Student: The target is a TNT domain-containing protein from Eubacteriales, possibly just one domain of it: MPAGTIIDRYGSQWGKYTSPAGVPYEQRALPYIENPNAYHKYEVLKPIDNVTISEIAPAFEQVGGGIQYELPNNIKKLKELDYIKEIK

The starting design is a 90-residue minibinder: MTLAEFREAFDSFQTAFDTFLDSGAFSNPEARAEAARKAEELRRALENVQFHAFRENADAIERMRLRLETLIQRLRDGTIDPDYSLDFQV

Predicted complex (target, then binder):
């Protein structure tokens, strides 16, 4: 995953599943409610290796179909190692 | 239980679990036991949720169930990994 990539997530820094920024909530098929306070956007500062890319299956009565990035560590660890930073 | 009720329960659990992790309480046996009780409640809620998209939901439910069972076991054994998460994107 190259530097400059913009990713987001609805969830805490203890998770590792993200999407390309702006993927609609219903395409993420998440098991919890859409909460604006849980939304976070990040910029990749250094190349991240070992990212798994997949298409999200329908689940939890959500349509799915969004792109998922599974990071090699959780957001907290990647921020501590200066791989990503939170942006607005 | 309805899906809406389950999603609220999940959000409540996730908030409590994030607080547990943020406070560094994973080294405290009493805090781990409380987190395990909350995770067990969510696991039981998952067993009772009603879904309409049966096949796709079955795979997601099984992955979530396995993650919850693993989390509960690690909380009870004191082997919780700070990199562990309850991300359920499939």
């Amino acid at each position: 995953m190259p530097a400059g990539t913009i990713i987001d997530r609805y969830g805490s820094q203890w998770g590792k599943y993200t999407s390309p920024a702006g993927v609609p909530y219903e395409q993420r098929a998440l098991p919890y409610i859409e909460n604006p306070n849980a939304y976070h956007k990040y910029e990749v500062l250094k190349p991240i290796d070992n990212v798994t890319i997949s298409e999200i299956a329908p689940a939890f009565e959500q349509v799915g179909g969004g792109i998922q990035y599974e990071l090699p560590n959780n957001i907290k660890k990647l921020k501590e190692l200066d791989y990503i930073k939170e942006i607005k | 239980m309805t899906l809406a009720e389950f999603r609220e329960a999940f959000d409540s659990f996730q908030t409590a679990f994030d607080t547990f992790l943020d406070s560094g309480a994973f080294s405290n046996p009493e805090a781990r036991a409380e987190a395990a009780r909350k995770a067990e409640e969510l696991r039981r809620a998952l067993e009772n949720v009603q879904f309409h998209a049966f096949r796709e939901n079955a795979d997601a439910i099984e992955r979530m169930r396995l993650r919850l069972e693993t989390l509960i076991q690690r909380l009870r054994d004191g082997t919780i990994d700070p990199d562990y998460s309850l991300d359920f994107q499939v």

All structures and binding effects here are computed rather than measured, so they may be mistaken. What does the binder loop mutation Q50E do?

Tutor: Predicted binding is essentially unchanged. Q50 only grazes the target's E61, and glutamate finds no lasting partner, so the new charge probably sits too far out to matter. The starting design remains the running best.

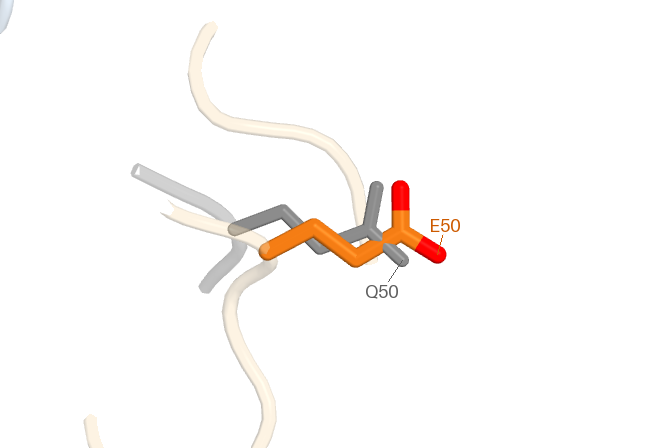
Q50E has no target residue near enough to draw; close-ups show the old side chain in gray, the new in orange and target residues in blue. Dashes in these pictures mark polar contacts in a single prediction; the text goes by what most predictions agree on, which may be fewer bonds.

Student: And V90Q, at the binder's C-terminus?

Tutor: The calculation has no real preference. Valine brushes the target's E55, A57 and Q68. Glutamine's backbone hydrogen-bonds to Q68, and binder D83 gains a bond to target N74, but these bring no clear benefit and the mutation is dropped.

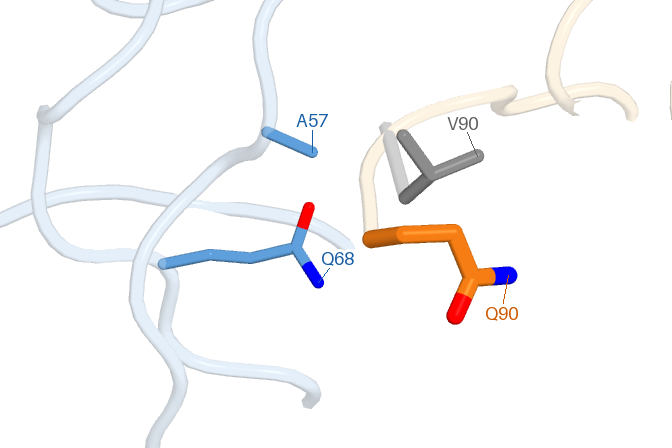
V90Q with target A57 and Q68.

Student: What about R7A, in the first helix?

Tutor: It comes out level in the prediction. Arginine hydrogen-bonds to the backbone of target L30 and Y32 and lies against P31 and Y32. Alanine keeps only the Y32 contact, and binder Q89 loses target L30. Arginine's bonds apparently contribute little overall, perhaps because ordering a long, charged side chain has a cost. R7 stays for now.

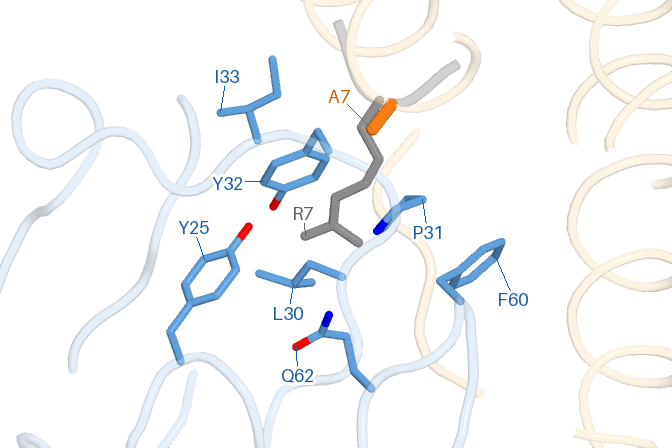
R7A with target L30, P31, Y32 and their neighbors.

Student: How does R7E/F10N/D83G fare?

Tutor: It underperforms in silico and is discarded. In the running best, R7 and F10 both cover target P31 and Y32, while loop residue D83 skims N74 and K77. The variant cannot be placed reliably on the target, so its contacts are unknown. Making the partners of those rings acidic or small and polar could hurt, as could a floppy glycine, but the effects cannot be separated.

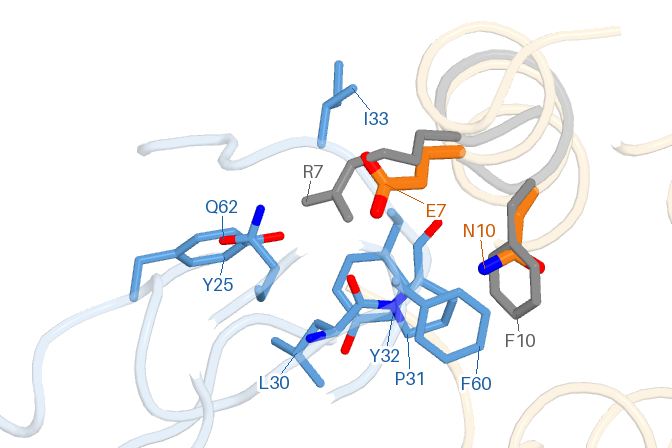
R7E and F10N, laid onto the running best's pose, with target P31, Y32 and nearby residues.

Student: What happens with R67E, in the third helix?

Tutor: No appreciable change in affinity is expected. Arginine touches and hydrogen-bonds to target Y17, whereas glutamate holds on to nothing. Since even a charge reversal is tolerated, that bond looks dispensable. The running best is unchanged.

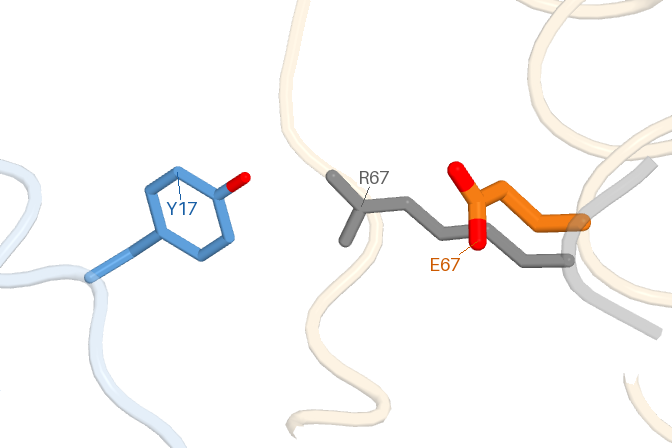
R67E with target Y17.

Student: And N57Q, in the same helix?

Tutor: The two tie in the prediction, so N57 stays. Asparagine hydrogen-bonds to the backbone of target F60. The longer glutamine bonds to the backbones of both F60 and E61 and rests along A59 to E61. Such bonds may simply replace ones to water.

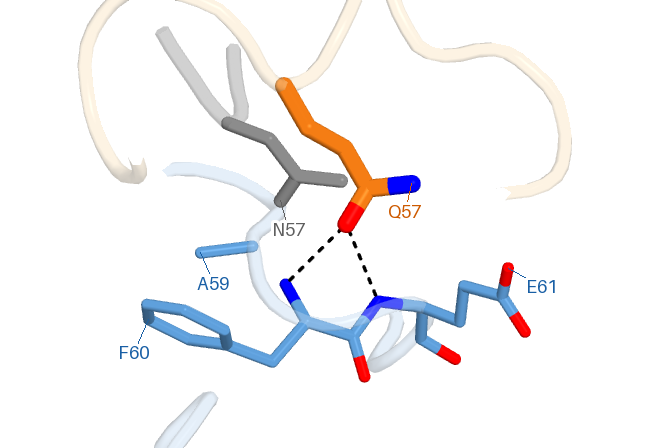
N57Q with target A59, F60 and E61.

Student: Does L21F, in the first helix, make a difference?

Tutor: Predicted binding stays about the same. Both side chains lean on target W14. Elsewhere, gains and losses are mixed: binder R7 reaches target I33 but gives up its bond to Y32, and binder L3 leaves target F60. An aromatic partner for W14 offers no evident advantage, and leucine is retained.

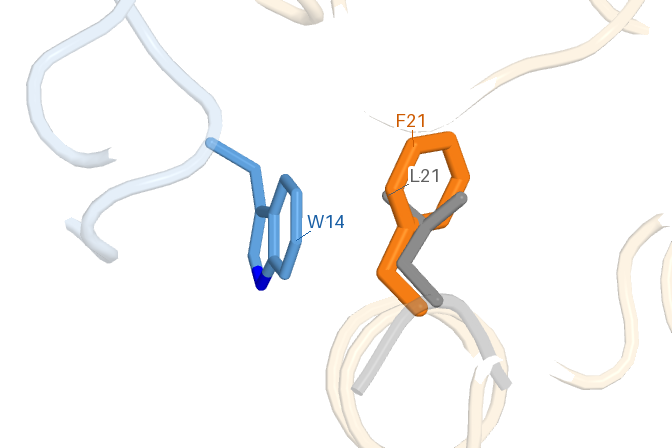
L21F with target W14.

Student: What about D11V, earlier in that helix?

Tutor: It is expected to enhance affinity. Aspartate sits against target I33, a charge beside a hydrocarbon. Valine meets both I33 and N35, binder R7 gains contact and a backbone-to-backbone hydrogen bond with I33, and binder Q14 reaches target Y32. A nonpolar neighbor probably suits I33 and lets the helix settle closer. This becomes the running best.

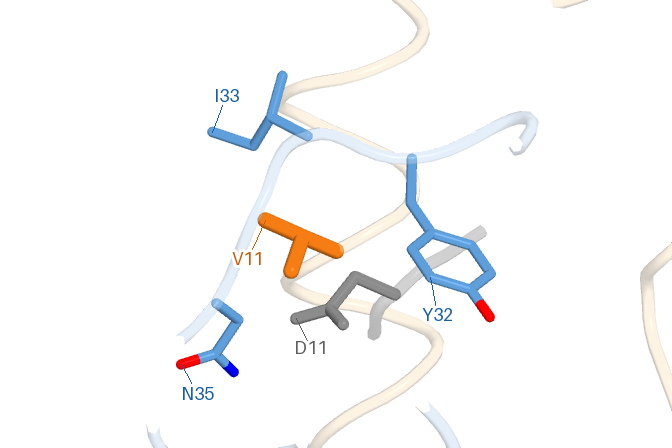
D11V with target Y32, I33 and N35.

Student: And L21M on that background?

Tutor: The calculation favors it, and it is carried forward. Methionine contacts target W14, as leucine does. Farther off, binder F51, H52 and Y84 engage target F60, E61 and N74, respectively, while R7 loses its bonds to Y32 and I33, and V11 loses N35. A flexible, unbranched chain may fit the indole ring better than leucine or phenylalanine, though the contacts alone do not show why.

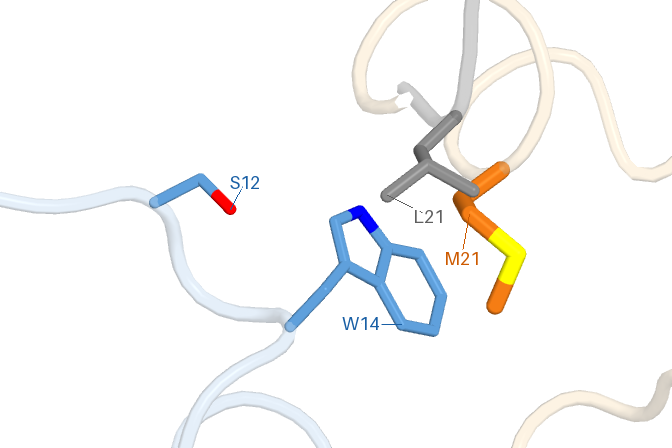
L21M with target S12 and W14.

Student: How does F17S/A60W/L86I do?

Tutor: This variant comes out behind in the prediction and is set aside. In the first helix, serine loses F17's faint contact with target W14. In the tail, isoleucine keeps L86's backbone bond to W14. In the third helix, tryptophan touches target P31 as well as alanine's partner F60, but binder M64 loses F60, F88 loses P31, and H52 loses its bond to E61. The large ring may crowd out its neighbors, although no mutation is isolated.

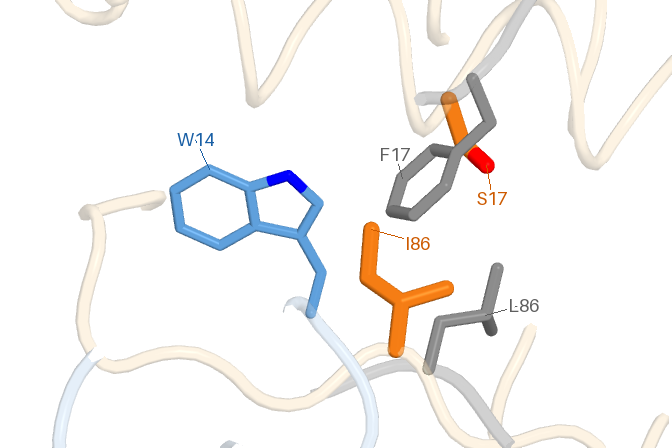
L86I and F17S with target W14.

Student: What does F10V do in the first helix?

Tutor: Predicted binding is much stronger. Phenylalanine contacts target P31 and Y32, and valine only Y32, yet binder R7 recovers its hydrogen bonds to the backbone of Y32 and I33. The likely reading is that the ring holds the helix off this target loop, and a compact side chain lets it seat. The running best now carries F10V/D11V/L21M.

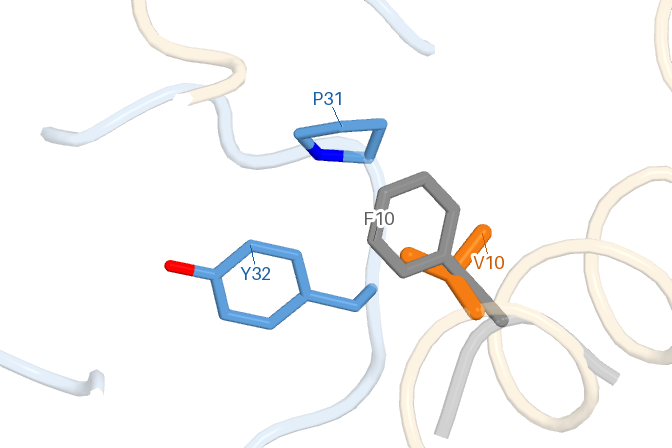
F10V with target P31 and Y32.

Student: And S85A, in the tail?

Tutor: It is disfavored by the calculation, so serine stays. Both residues touch target K16, which leaves the drop unexplained by contacts. The hydroxyl might help shape the tail or suit its polar surroundings.

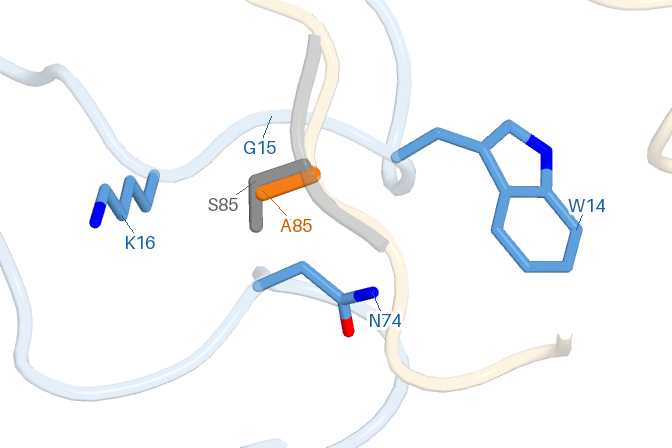
S85A with target W14, G15, K16 and N74.

Student: What about R7K/Q89H/V90Q?

Tutor: It outperforms the running best in silico and replaces it. Lysine keeps arginine's contacts with target P31, Y32 and I33, but gives up Q62 and the bonds to L30, Y32 and I33, instead touching F60 and bonding to its backbone. H89 lies against target Y17 and L30, as glutamine does. Q90 keeps valine's backbone bond to target Q68 and also touches A57 and bonds to its backbone. V90Q alone is neutral on the starting design, but the background differs here, so the credit belongs to the set.

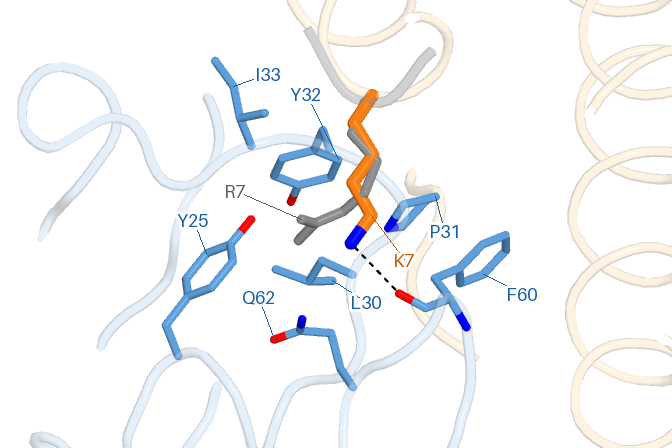
R7K with target P31, Y32, I33, F60 and their neighbors.

Student: How does K7V/S85Q/L86A compare?

Tutor: It is expected to reduce affinity sharply and is not kept. Of lysine's partners, valine retains only P31. Binder E8 and V11 lose target I33, and V10 loses Y32. In the tail, Q85 leaves target K16 and only skims W14 and N74, while A86 touches K16 but lacks leucine's backbone bond to W14. New contacts from binder D83 and H89 do not compensate. Helix and tail both seem disturbed, and since R7A is tolerated earlier, shortening residue 7 need not be the cause.

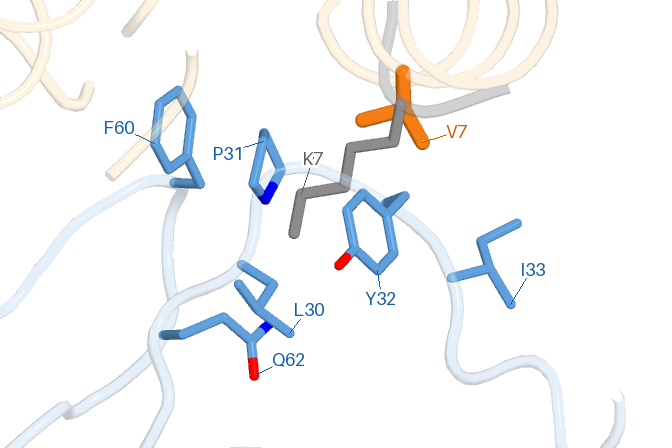
K7V with target P31, Y32, I33, F60 and surrounding residues.

Student: And the loop mutation H52K?

Tutor: The prediction hardly moves. Histidine rests against target E61, while lysine only just reaches it and forms no salt bridge. Opposite charges need not pair when water is available to both. H52 stays.

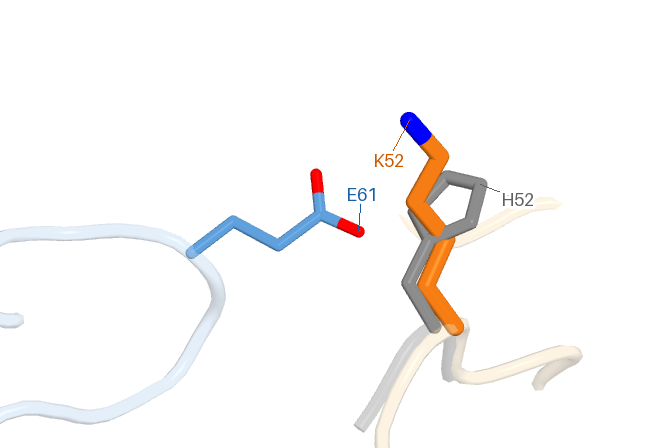
H52K with target E61.

Student: What happens with N57D?

Tutor: Expected affinity is about the same, so asparagine remains. In the running best it merely brushes target A59, whereas aspartate hydrogen-bonds to the backbone of F60. As with glutamine, added polar contact here seems to buy little.

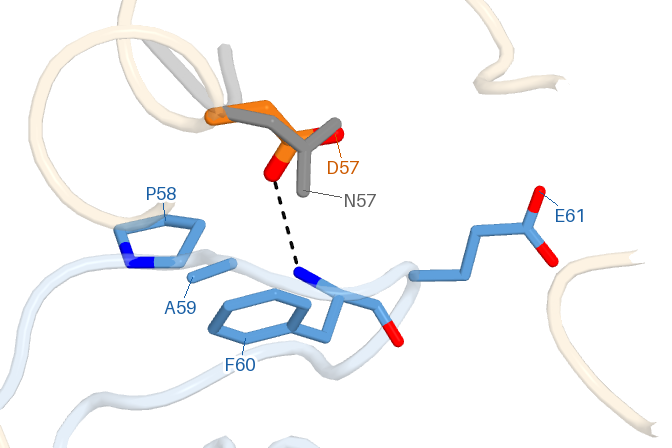
N57D with target P58, A59, F60 and E61.

Student: And V10L?

Tutor: Predicted binding is far weaker, and valine stays. Leucine reaches target P31 as well as Y32, as phenylalanine does. Binder Q14 trades its snug contact with Y32 for a hydrogen bond and F88 reaches Y32, but V11 loses target I33 and Q90 loses its bond to Q68. Both larger hydrophobic residues trail valine, which suggests that space here is tight.

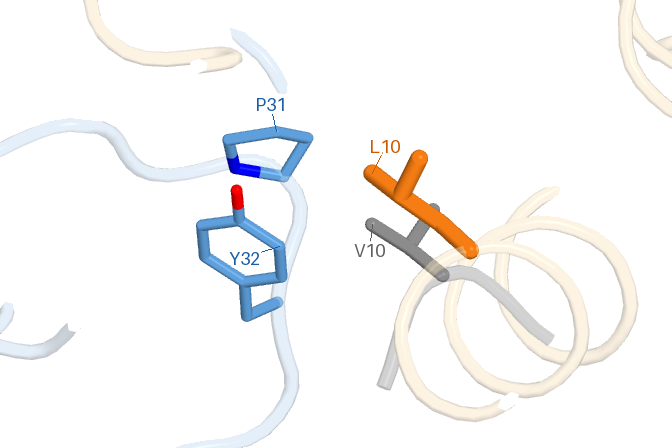
V10L with target P31 and Y32.

Student: Which design is best overall?

Tutor: The one carrying R7K/F10V/D11V/L21M/Q89H/V90Q, which comes out far ahead of the start in the prediction, with a confidently modelled interface: MTLAEFKEAVVSFQTAFDTFMDSGAFSNPEARAEAARKAEELRRALENVQFHAFRENADAIERMRLRLETLIQRLRDGTIDPDYSLDFHQ

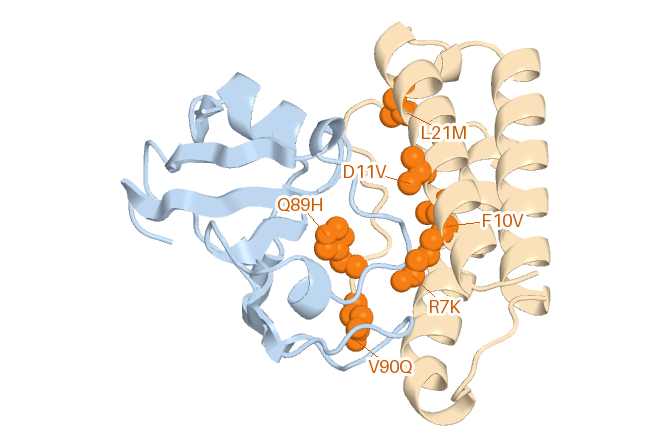
The final complex, with the target pale blue, the binder pale orange and side chains that differ from the start as orange spheres.

Student: What does this target want from a binder?

Tutor: The predictions favor a first helix seated closely against target P31, Y32 and I33. That means compact valine at binder position 10 and a nonpolar residue such as valine at 11. Farther along, methionine at 21 is preferred beside target W14. Lysine at 7, spanning to target F60, is favored as a set with H89 and Q90.

The modelled interface also includes binder D18 and D22 hydrogen-bonding around target S12 to W14, and L3, F51, A60 and M64 covering target F60. In the tail, D83 and D87 form salt bridges with target K77 and R9, and L86 bonds to the W14 backbone. None of these is varied alone, so their individual worth is uncertain.

The calculations argue against leucine or phenylalanine at 10, aspartate at 11 and alanine in place of S85. Tryptophan at 60 is suspect, though seen only in combination. The polar swaps at 50, 52, 57 and 67 change little, so a close nonpolar fit appears to matter more than extra hydrogen bonds.